Q: The site on this HPt domain-containing protein from Robertkochia mixes arginines and aspartates with an exposed phenylalanine. How does a nanobody cover such a surface without burying charges that have no partner?

The target sequence is: MNTTDKTQRVNILKLFEYCLNDRENLKELLELLNERVEEFLASARMYLKAKDRFSIARVSHRLRNSLLMIEARGLLDFLDVIEHECQQLDSIVFLEKLLEDFEAEYRLVQADIQQQMKRLYA

The starting nanobody is: QVQLQESGGGLVQAGGSLRLSCAASGTIFNILAMGWYRQAPGKERELVAGITDGGNTGYADSVKSRFTISRDNAKNTVYLQMNSLKPEDTAVYYCAADDESNNGNLYWGQGTQVTVSS

This is the structural model for those sequences.
Amino acid sequence: MNTTDKTQRVNILKLFEYCLNDRENLKELLELLNERVEEFLASARMYLKAKDRFSIARVSHRLRNSLLMIEARGLLDFLDVIEHECQQLDSIVFLEKLLEDFEAEYRLVQADIQQQMKRLYA
Amino acid sequence: QVQLQESGGGLVQAGGSLRLSCAASGTIFNILAMGWYRQAPGKERELVAGITDGGNTGYADSVKSRFTISRDNAKNTVYLQMNSLKPEDTAVYYCAADDESNNGNLYWGQGTQVTVSS
């Protein structure tokens, strides 16, 4: 992929090179990454109900390195705002909205990943 | 499994001080954070203070400047110094730990009672 796609939300090529261009290994790593994002959403929502801002920040920070591997900049931007809002007095209402927006962007990222995987098989 | 043992709770007059301790034991991979939560009767459990293995801290607004969290990484132990205690600080205080093996979920202690009388 030498041409920038303006609708592209992630770049899986670095991860593909890490897998020595093995499509099955790439698929397995992307599935694991998906599991990590789903675990994050479940944990963050549990901590949100408990009003535990410190734990939301901890799990957000932990997910960050995985998202950097695929250059998921939209998701990374949401994590940055979430971590910042965890330090704010009235954060709980804003954190709920931010997690909803993160999840919506995540679904778009999933679709983009599927499109990029199809191109690798073509 | 990580086990957490709290100590240092008790009865104290308003304006007084207490120091809570919590030691982690059992099967520990790498404790990334420890903290203190509290629960008063009829209320939800709430964060009091947390500290990472790098020393970054977080405090509930209601305890900021009065409480100080610290940890001894070598002993897997966290401390909570509670000064200028108020009756509203009365609660069961729970220790929590984030071990790297537990995917961001916390291990919990059994709790220690802190009672602040007028």

A: Each round compares a variant with the incumbent, the best design so far. All structures and binding effects here are model predictions, so experiments might show something different. Numbering runs sequentially along each chain, without an antibody scheme.

At the start, the binder's framework Tyr37 hydrogen-bonds to target Asp52 and Ser55, and its Leu47 rests on target Phe54. In CDR3, Asp98 forms salt bridges with target Arg58 and Arg62, and Gly104 makes a backbone hydrogen bond to target Tyr47.

Q: What happens with Asp98Thr and Leu106Val, both in the binder's CDR3?

A: They are predicted to impair binding. Threonine cannot keep the salt bridges to target Arg58 and Arg62, and valine shortens a side chain that only grazes target Tyr47 and Arg58. Lost charge is a plausible cause, but the variant has no reliable pose and the two effects cannot be separated.

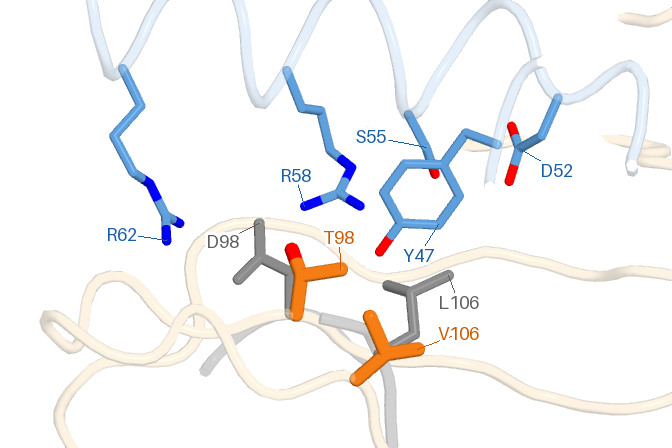
Asp98Thr and Leu106Val are laid onto the earlier pose, with old side chains gray, new ones orange, and target residues, including Tyr47, Arg58 and Arg62, blue. Dashes in these pictures mark polar contacts in a single prediction; some don't hold up in repeat predictions, and the text doesn't count them.

Q: And Leu106Glu alone?

A: This too is predicted to impair binding. An acid near target Arg58 might seem attractive, yet the model cannot place this variant with confidence. The leucine's faint contacts do not explain the loss.

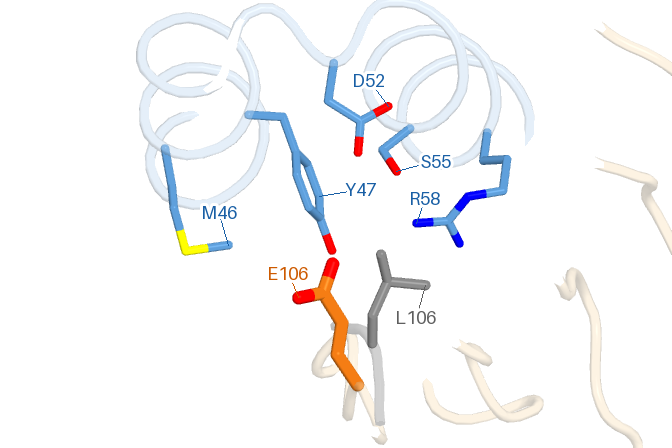
Leu106Glu is overlaid on the earlier pose near target Tyr47, Asp52 and Arg58.

Q: What about its neighbor, Asn105Leu?

A: Predicted binding is about the same, so the incumbent stays. The asparagine only brushes target Ser43, and leucine finds no lasting contact, so little seems to be lost or gained.

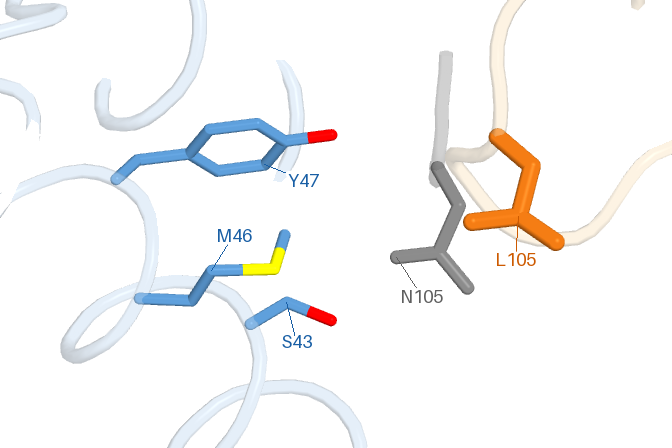
Asn105Leu is shown with target Ser43, Met46 and Tyr47.

Q: How does Leu106Lys fare?

A: The prediction is impaired binding, with no dependable pose. Since both charges do worse than leucine, the spot beside target Tyr47 and Arg58 may prefer a nonpolar side chain.

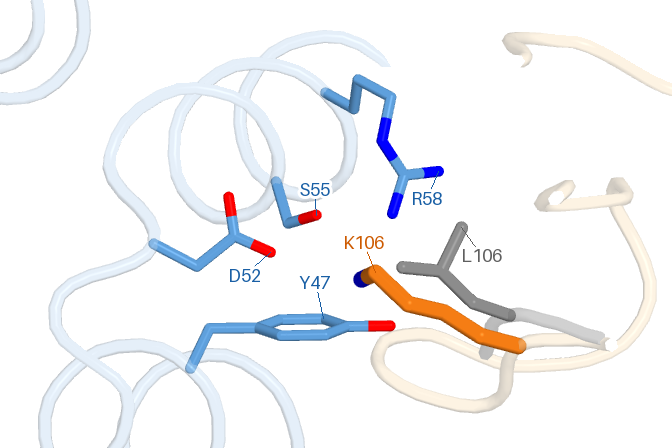
Leu106Lys is laid onto the earlier pose beside target Tyr47, Asp52 and Arg58.

Q: What follows from Thr52Pro in CDR2 with Asn103Tyr in CDR3?

A: Together they are predicted to impair binding. The threonine lightly touches target Phe54, and the asparagine skims target Glu39 and Arg62. Proline could strain the backbone or tyrosine could crowd the loop, but without a trustworthy pose both are guesses.

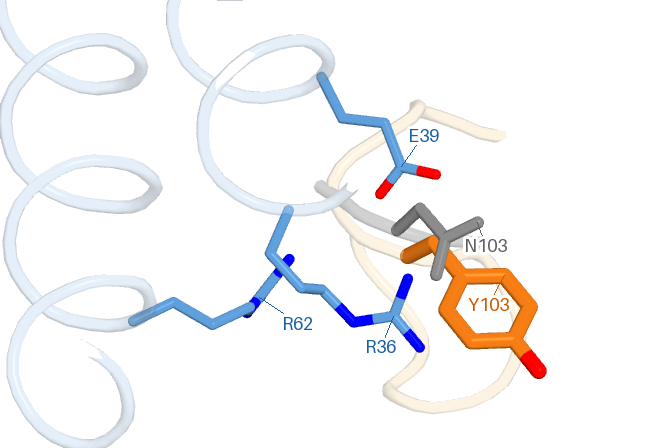
Asn103Tyr appears with target Arg36, Glu39 and Arg62.

Q: And two serines, Thr52Ser and Asp98Ser?

A: Binding is predicted to suffer, and the pose is again uncertain. Like the first round, this removes the acid that pairs with target Arg58 and Arg62, which suggests that charge matters without isolating it.

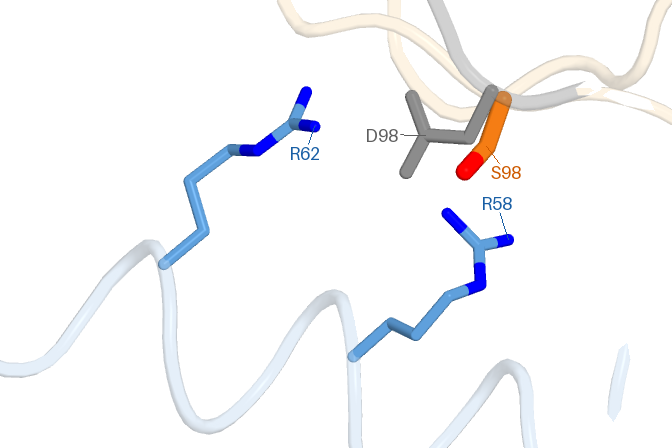
Asp98Ser is overlaid on the earlier pose with target Arg58 and Arg62.

Q: What do Gly58Asp in CDR2 and Asn103Gly do?

A: They are predicted to improve binding, and both enter the incumbent. Where glycine hardly reaches target Phe54, the binder's Asp58 lies against that ring and forms a salt bridge with target Arg53. Binder Gly103 stays marginal to target Glu39 and Arg62, while binder Leu106 settles onto target Arg58. The aspartate's contacts offer a likely explanation, though the glycine may contribute.

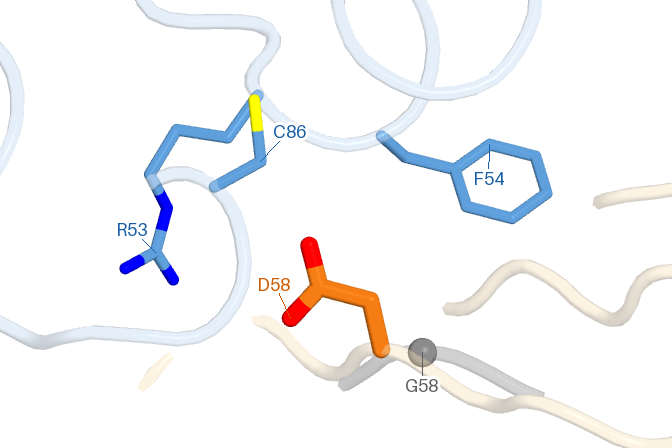
Gly58Asp is shown with target Arg53, Phe54 and Cys86.

Q: What is the effect of Gly104Lys in CDR3?

A: It is predicted to impair binding severely. In the incumbent, this glycine makes a backbone hydrogen bond to target Arg58, whereas the lysine variant has no convincing pose. Crowding or repulsion near the target's arginines is conceivable in this particular design, but the cause is unresolved.

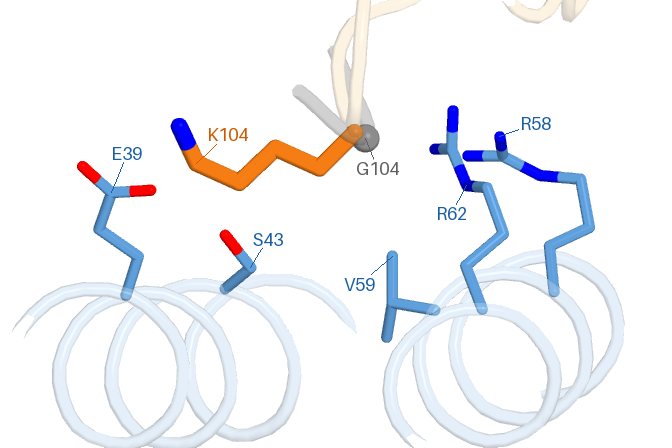
Gly104Lys appears among target Glu39, Arg58, Val59 and Arg62.

Q: And Asp99Ser, in the same loop?

A: Impaired binding is the prediction. The aspartate only just reaches target Arg62, and the variant cannot be placed reliably. Direct contacts explain little, though longer-range attraction or loop shape might be involved.

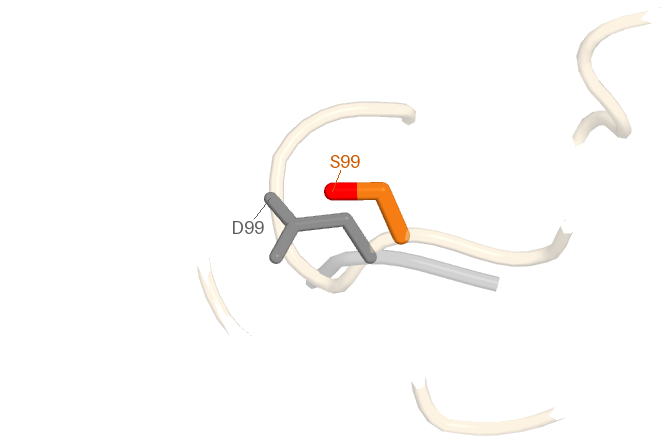
Asp99Ser is shown with no target residue close enough to draw.

Q: How about Gly104Asp?

A: This is predicted to improve binding and is carried forward. The aspartate keeps the backbone bond to target Arg58 and adds others to target Glu39 and Tyr47. It also forms a salt bridge with the target's Arg62, hydrogen-bonds to its Ser43, and nestles against its Glu39, Ser43 and Val59. Elsewhere, binder framework Asp61 pairs with target Arg53. These gains apparently outweigh the nearby like charge of Glu39.

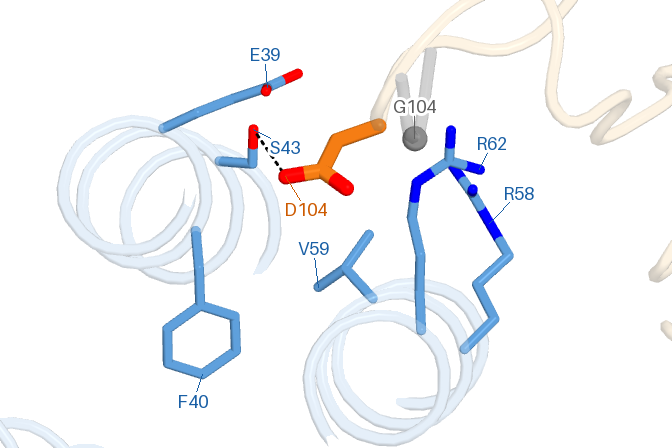
Gly104Asp is shown with target Glu39, Ser43, Arg58, Val59 and Arg62.

Q: What comes of Leu32Trp in CDR1 together with Asp58Ile?

A: The pair is predicted to improve binding greatly, giving a new incumbent. Leucine scarcely reaches target Arg62, but tryptophan lies against target Arg58 and His61 and hydrogen-bonds to the histidine. Isoleucine trades the salt bridge for packing against target Arg53, Phe54, Cys86 and Gln87. Arginine offers a hydrocarbon stem and a flat face as well as a charge, which may explain why both fit.

Binder Tyr37, Leu47 and Asn56 also gain packing against target Phe54, Asp52 and Gln87, respectively. Binder Asp104 loses its contact with target Glu39 and its hydrogen bond to target Ser43.

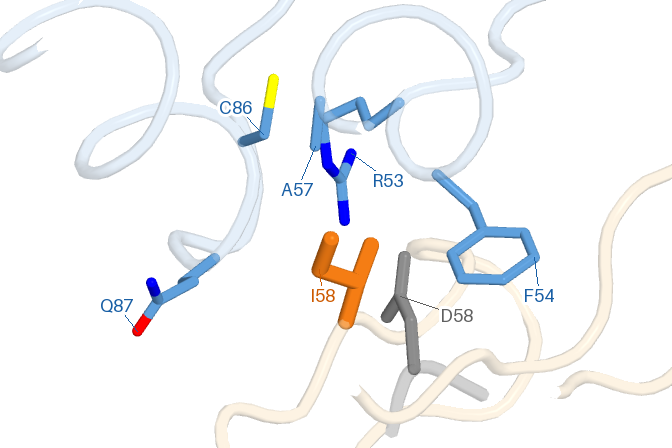
Asp58Ile appears with target Arg53, Phe54, Cys86 and Gln87.

Q: What about Ile51Val in CDR2 with the reversal Asp104Gly?

A: Predicted binding is essentially unchanged, and neither is kept. Either residue at binder position 51 only grazes target Phe54. Glycine retains the backbone bond to target Arg58 but gives up the contacts with target Val59 and Arg62, and binder Gly103 loses a backbone bond to that same Arg62. Perhaps the aspartate matters less now that packing elsewhere is broader.

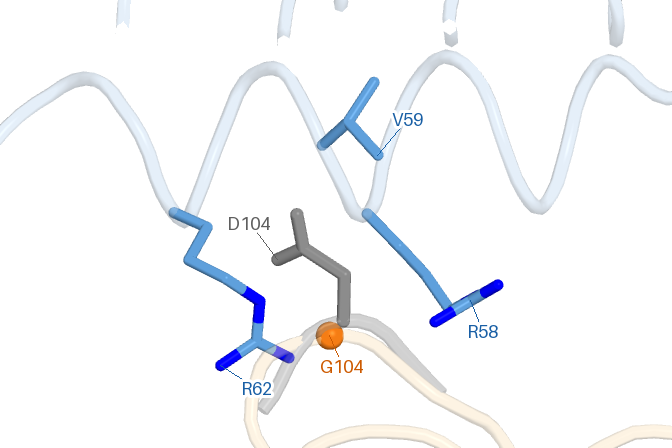
Asp104Gly is shown beside target Arg58, Val59 and Arg62.

Q: And the reversal Trp32Leu by itself?

A: It is predicted to impair binding. The packing against target Arg58 and His61 disappears along with the hydrogen bond, as does the recently gained packing by binder Tyr37, Leu47 and Asn56. New contacts with target Leu89 and Ser43 do not compensate. This round isolates the tryptophan's contribution and suggests that it helps seat the wider interface.

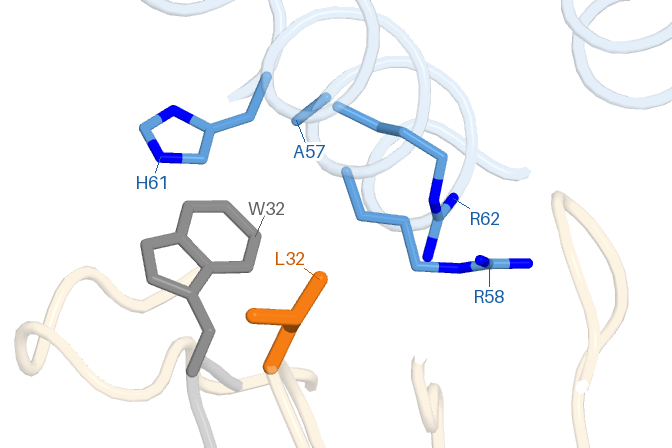
Trp32Leu appears with target Ala57, Arg58, His61 and Arg62.

Q: How do Tyr59Pro in CDR2 and Asp104Arg fare?

A: They leave predicted binding about level, so the incumbent stands. Proline preserves a backbone bond to target Arg53 and touches target Leu89, which binder Lys64 releases. Arginine keeps the backbone bond to target Arg58 and pairs with target Glu39 instead of Arg62. A simple ban on positive charge therefore cannot explain the earlier lysine result.

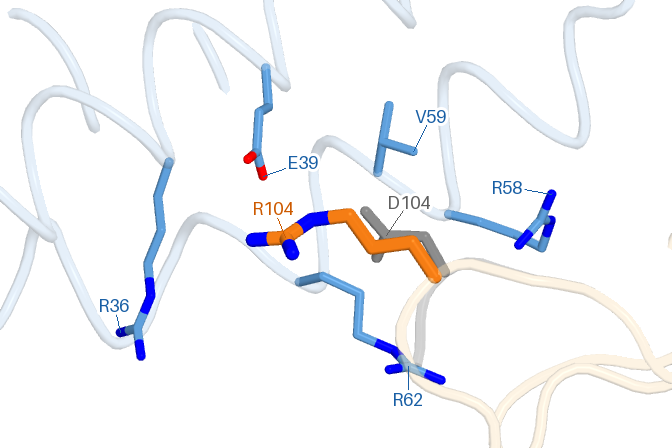
Asp104Arg is shown with target Glu39, Arg58 and Arg62.

Q: What happens with Trp32His plus Asn56Ser in CDR2?

A: The model predicts impaired binding. Histidine, like leucine, merely brushes target Arg62, and serine loosens the contact with target Gln87. Framework packing against target Phe54 and Asp52 also thins. The resemblance to Trp32Leu suggests that the smaller ring cannot replace the indole, although serine may share the blame.

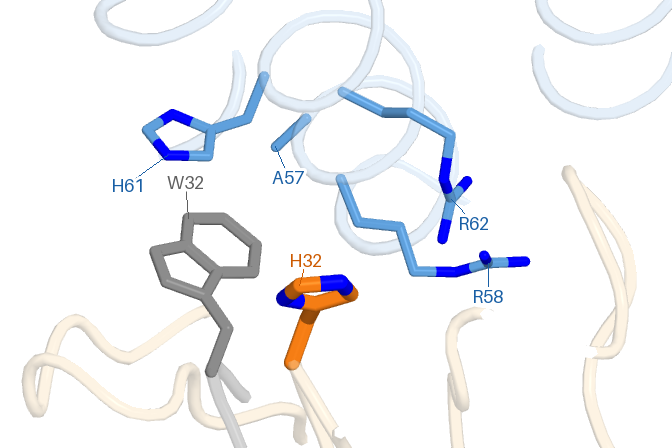
Trp32His appears beside target Arg58, His61 and Arg62.

Q: And Asp104Glu?

A: No appreciable change in binding is predicted, and aspartate stays. Glutamate keeps the backbone bond to target Arg58 and the packing against target Val59, while exchanging the salt bridge for a hydrogen bond to target Ser43. That backbone bond is common to every tolerated residue here.

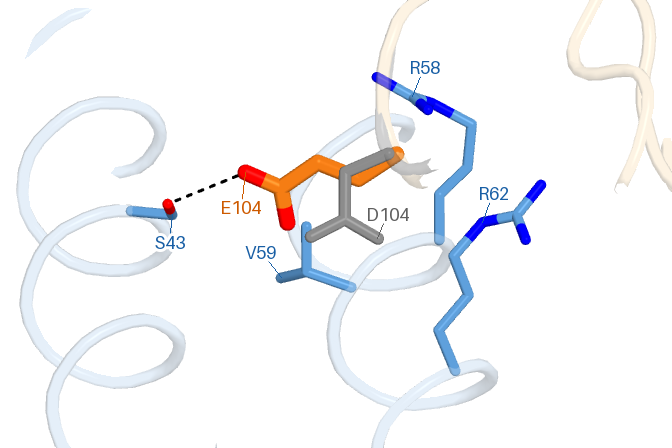
Asp104Glu is shown with target Ser43, Arg58, Val59 and Arg62.

Q: What do Asp98Asn and Leu106Tyr do together?

A: They are predicted to impair binding. Asparagine still lies against target Arg58 but loses the salt bridge. Tyrosine adds packing against target Phe54 and hydrogen bonds to target Ser55 and Arg58, while binder Asp104 pairs with that arginine and leaves target Val59. The added contacts may not repay the lost charge at binder position 98, though tyrosine could carry its own cost.

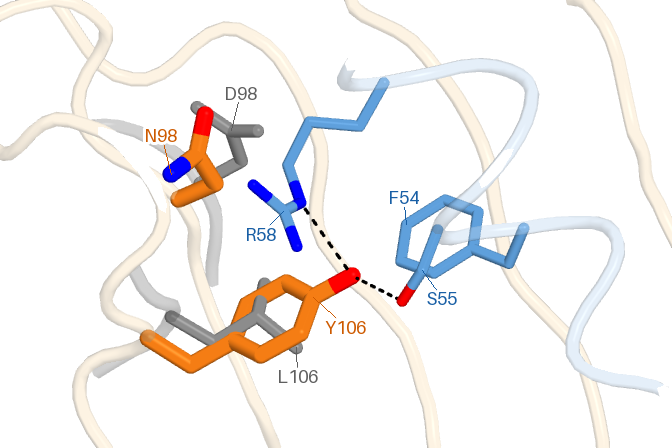
Leu106Tyr and Asp98Asn appear with target Phe54, Ser55 and Arg58.

Q: What about Asn56Leu with Gly103His?

A: This pair is predicted to impair binding. Leucine keeps the packing against target Gln87, and histidine keeps the backbone bond to target Arg62, so the contacts do not account for the result.

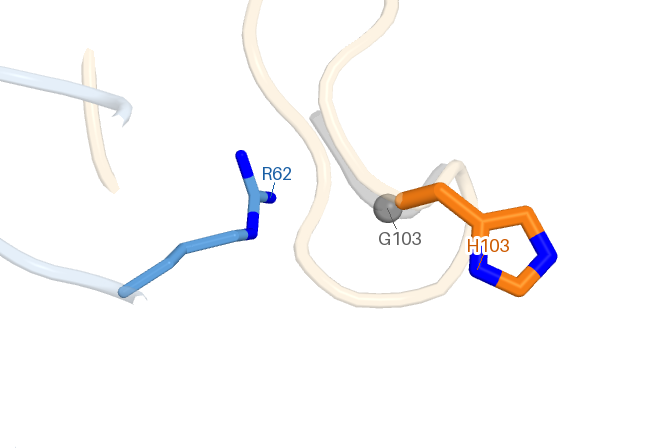
Gly103His is shown beside target Arg62.

Q: Which design comes out best overall?

A: It is the incumbent carrying Leu32Trp, Gly58Ile, Asn103Gly and Gly104Asp, which is predicted to bind far better than the start and has a confidently modelled interface.

Its sequence is: QVQLQESGGGLVQAGGSLRLSCAASGTIFNIWAMGWYRQAPGKERELVAGITDGGNTIYADSVKSRFTISRDNAKNTVYLQMNSLKPEDTAVYYCAADDESNGDNLYWGQGTQVTVSS

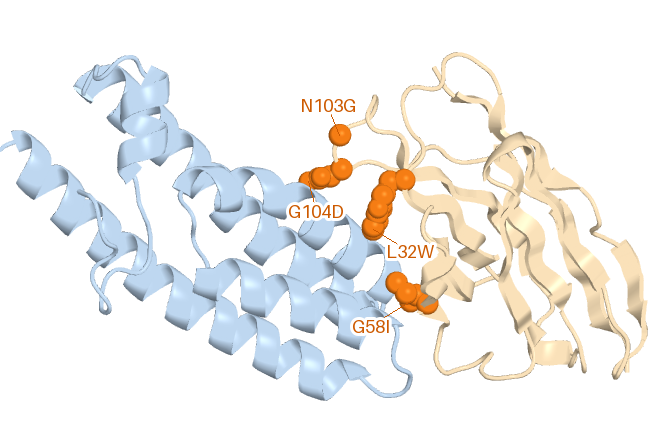
The whole final complex shows the target in pale blue and the binder in pale orange, with side chains that differ from the start as orange spheres.

Q: So what does this target want from a binder?

A: The predictions favor broad packing supported by well-placed acids. On the binder, that means tryptophan at position 32 against target Arg58 and His61, accompanied by isoleucine at 58 against target Arg53 and Phe54. Framework Tyr37 and Leu47 help cover that phenylalanine, while binder Asp98 and Asp61 pair with target Arg58 and Arg53, respectively. Binder position 104 supplies a backbone bond to target Arg58 and accepts several side chains once the packing is established.

They disfavor shrinking binder Trp32, removing the acid at 99 or probably at 98, and placing a charge at 106, where leucine remains the preferred residue. Lysine at 104 is also best avoided, given its large predicted penalty in an earlier design.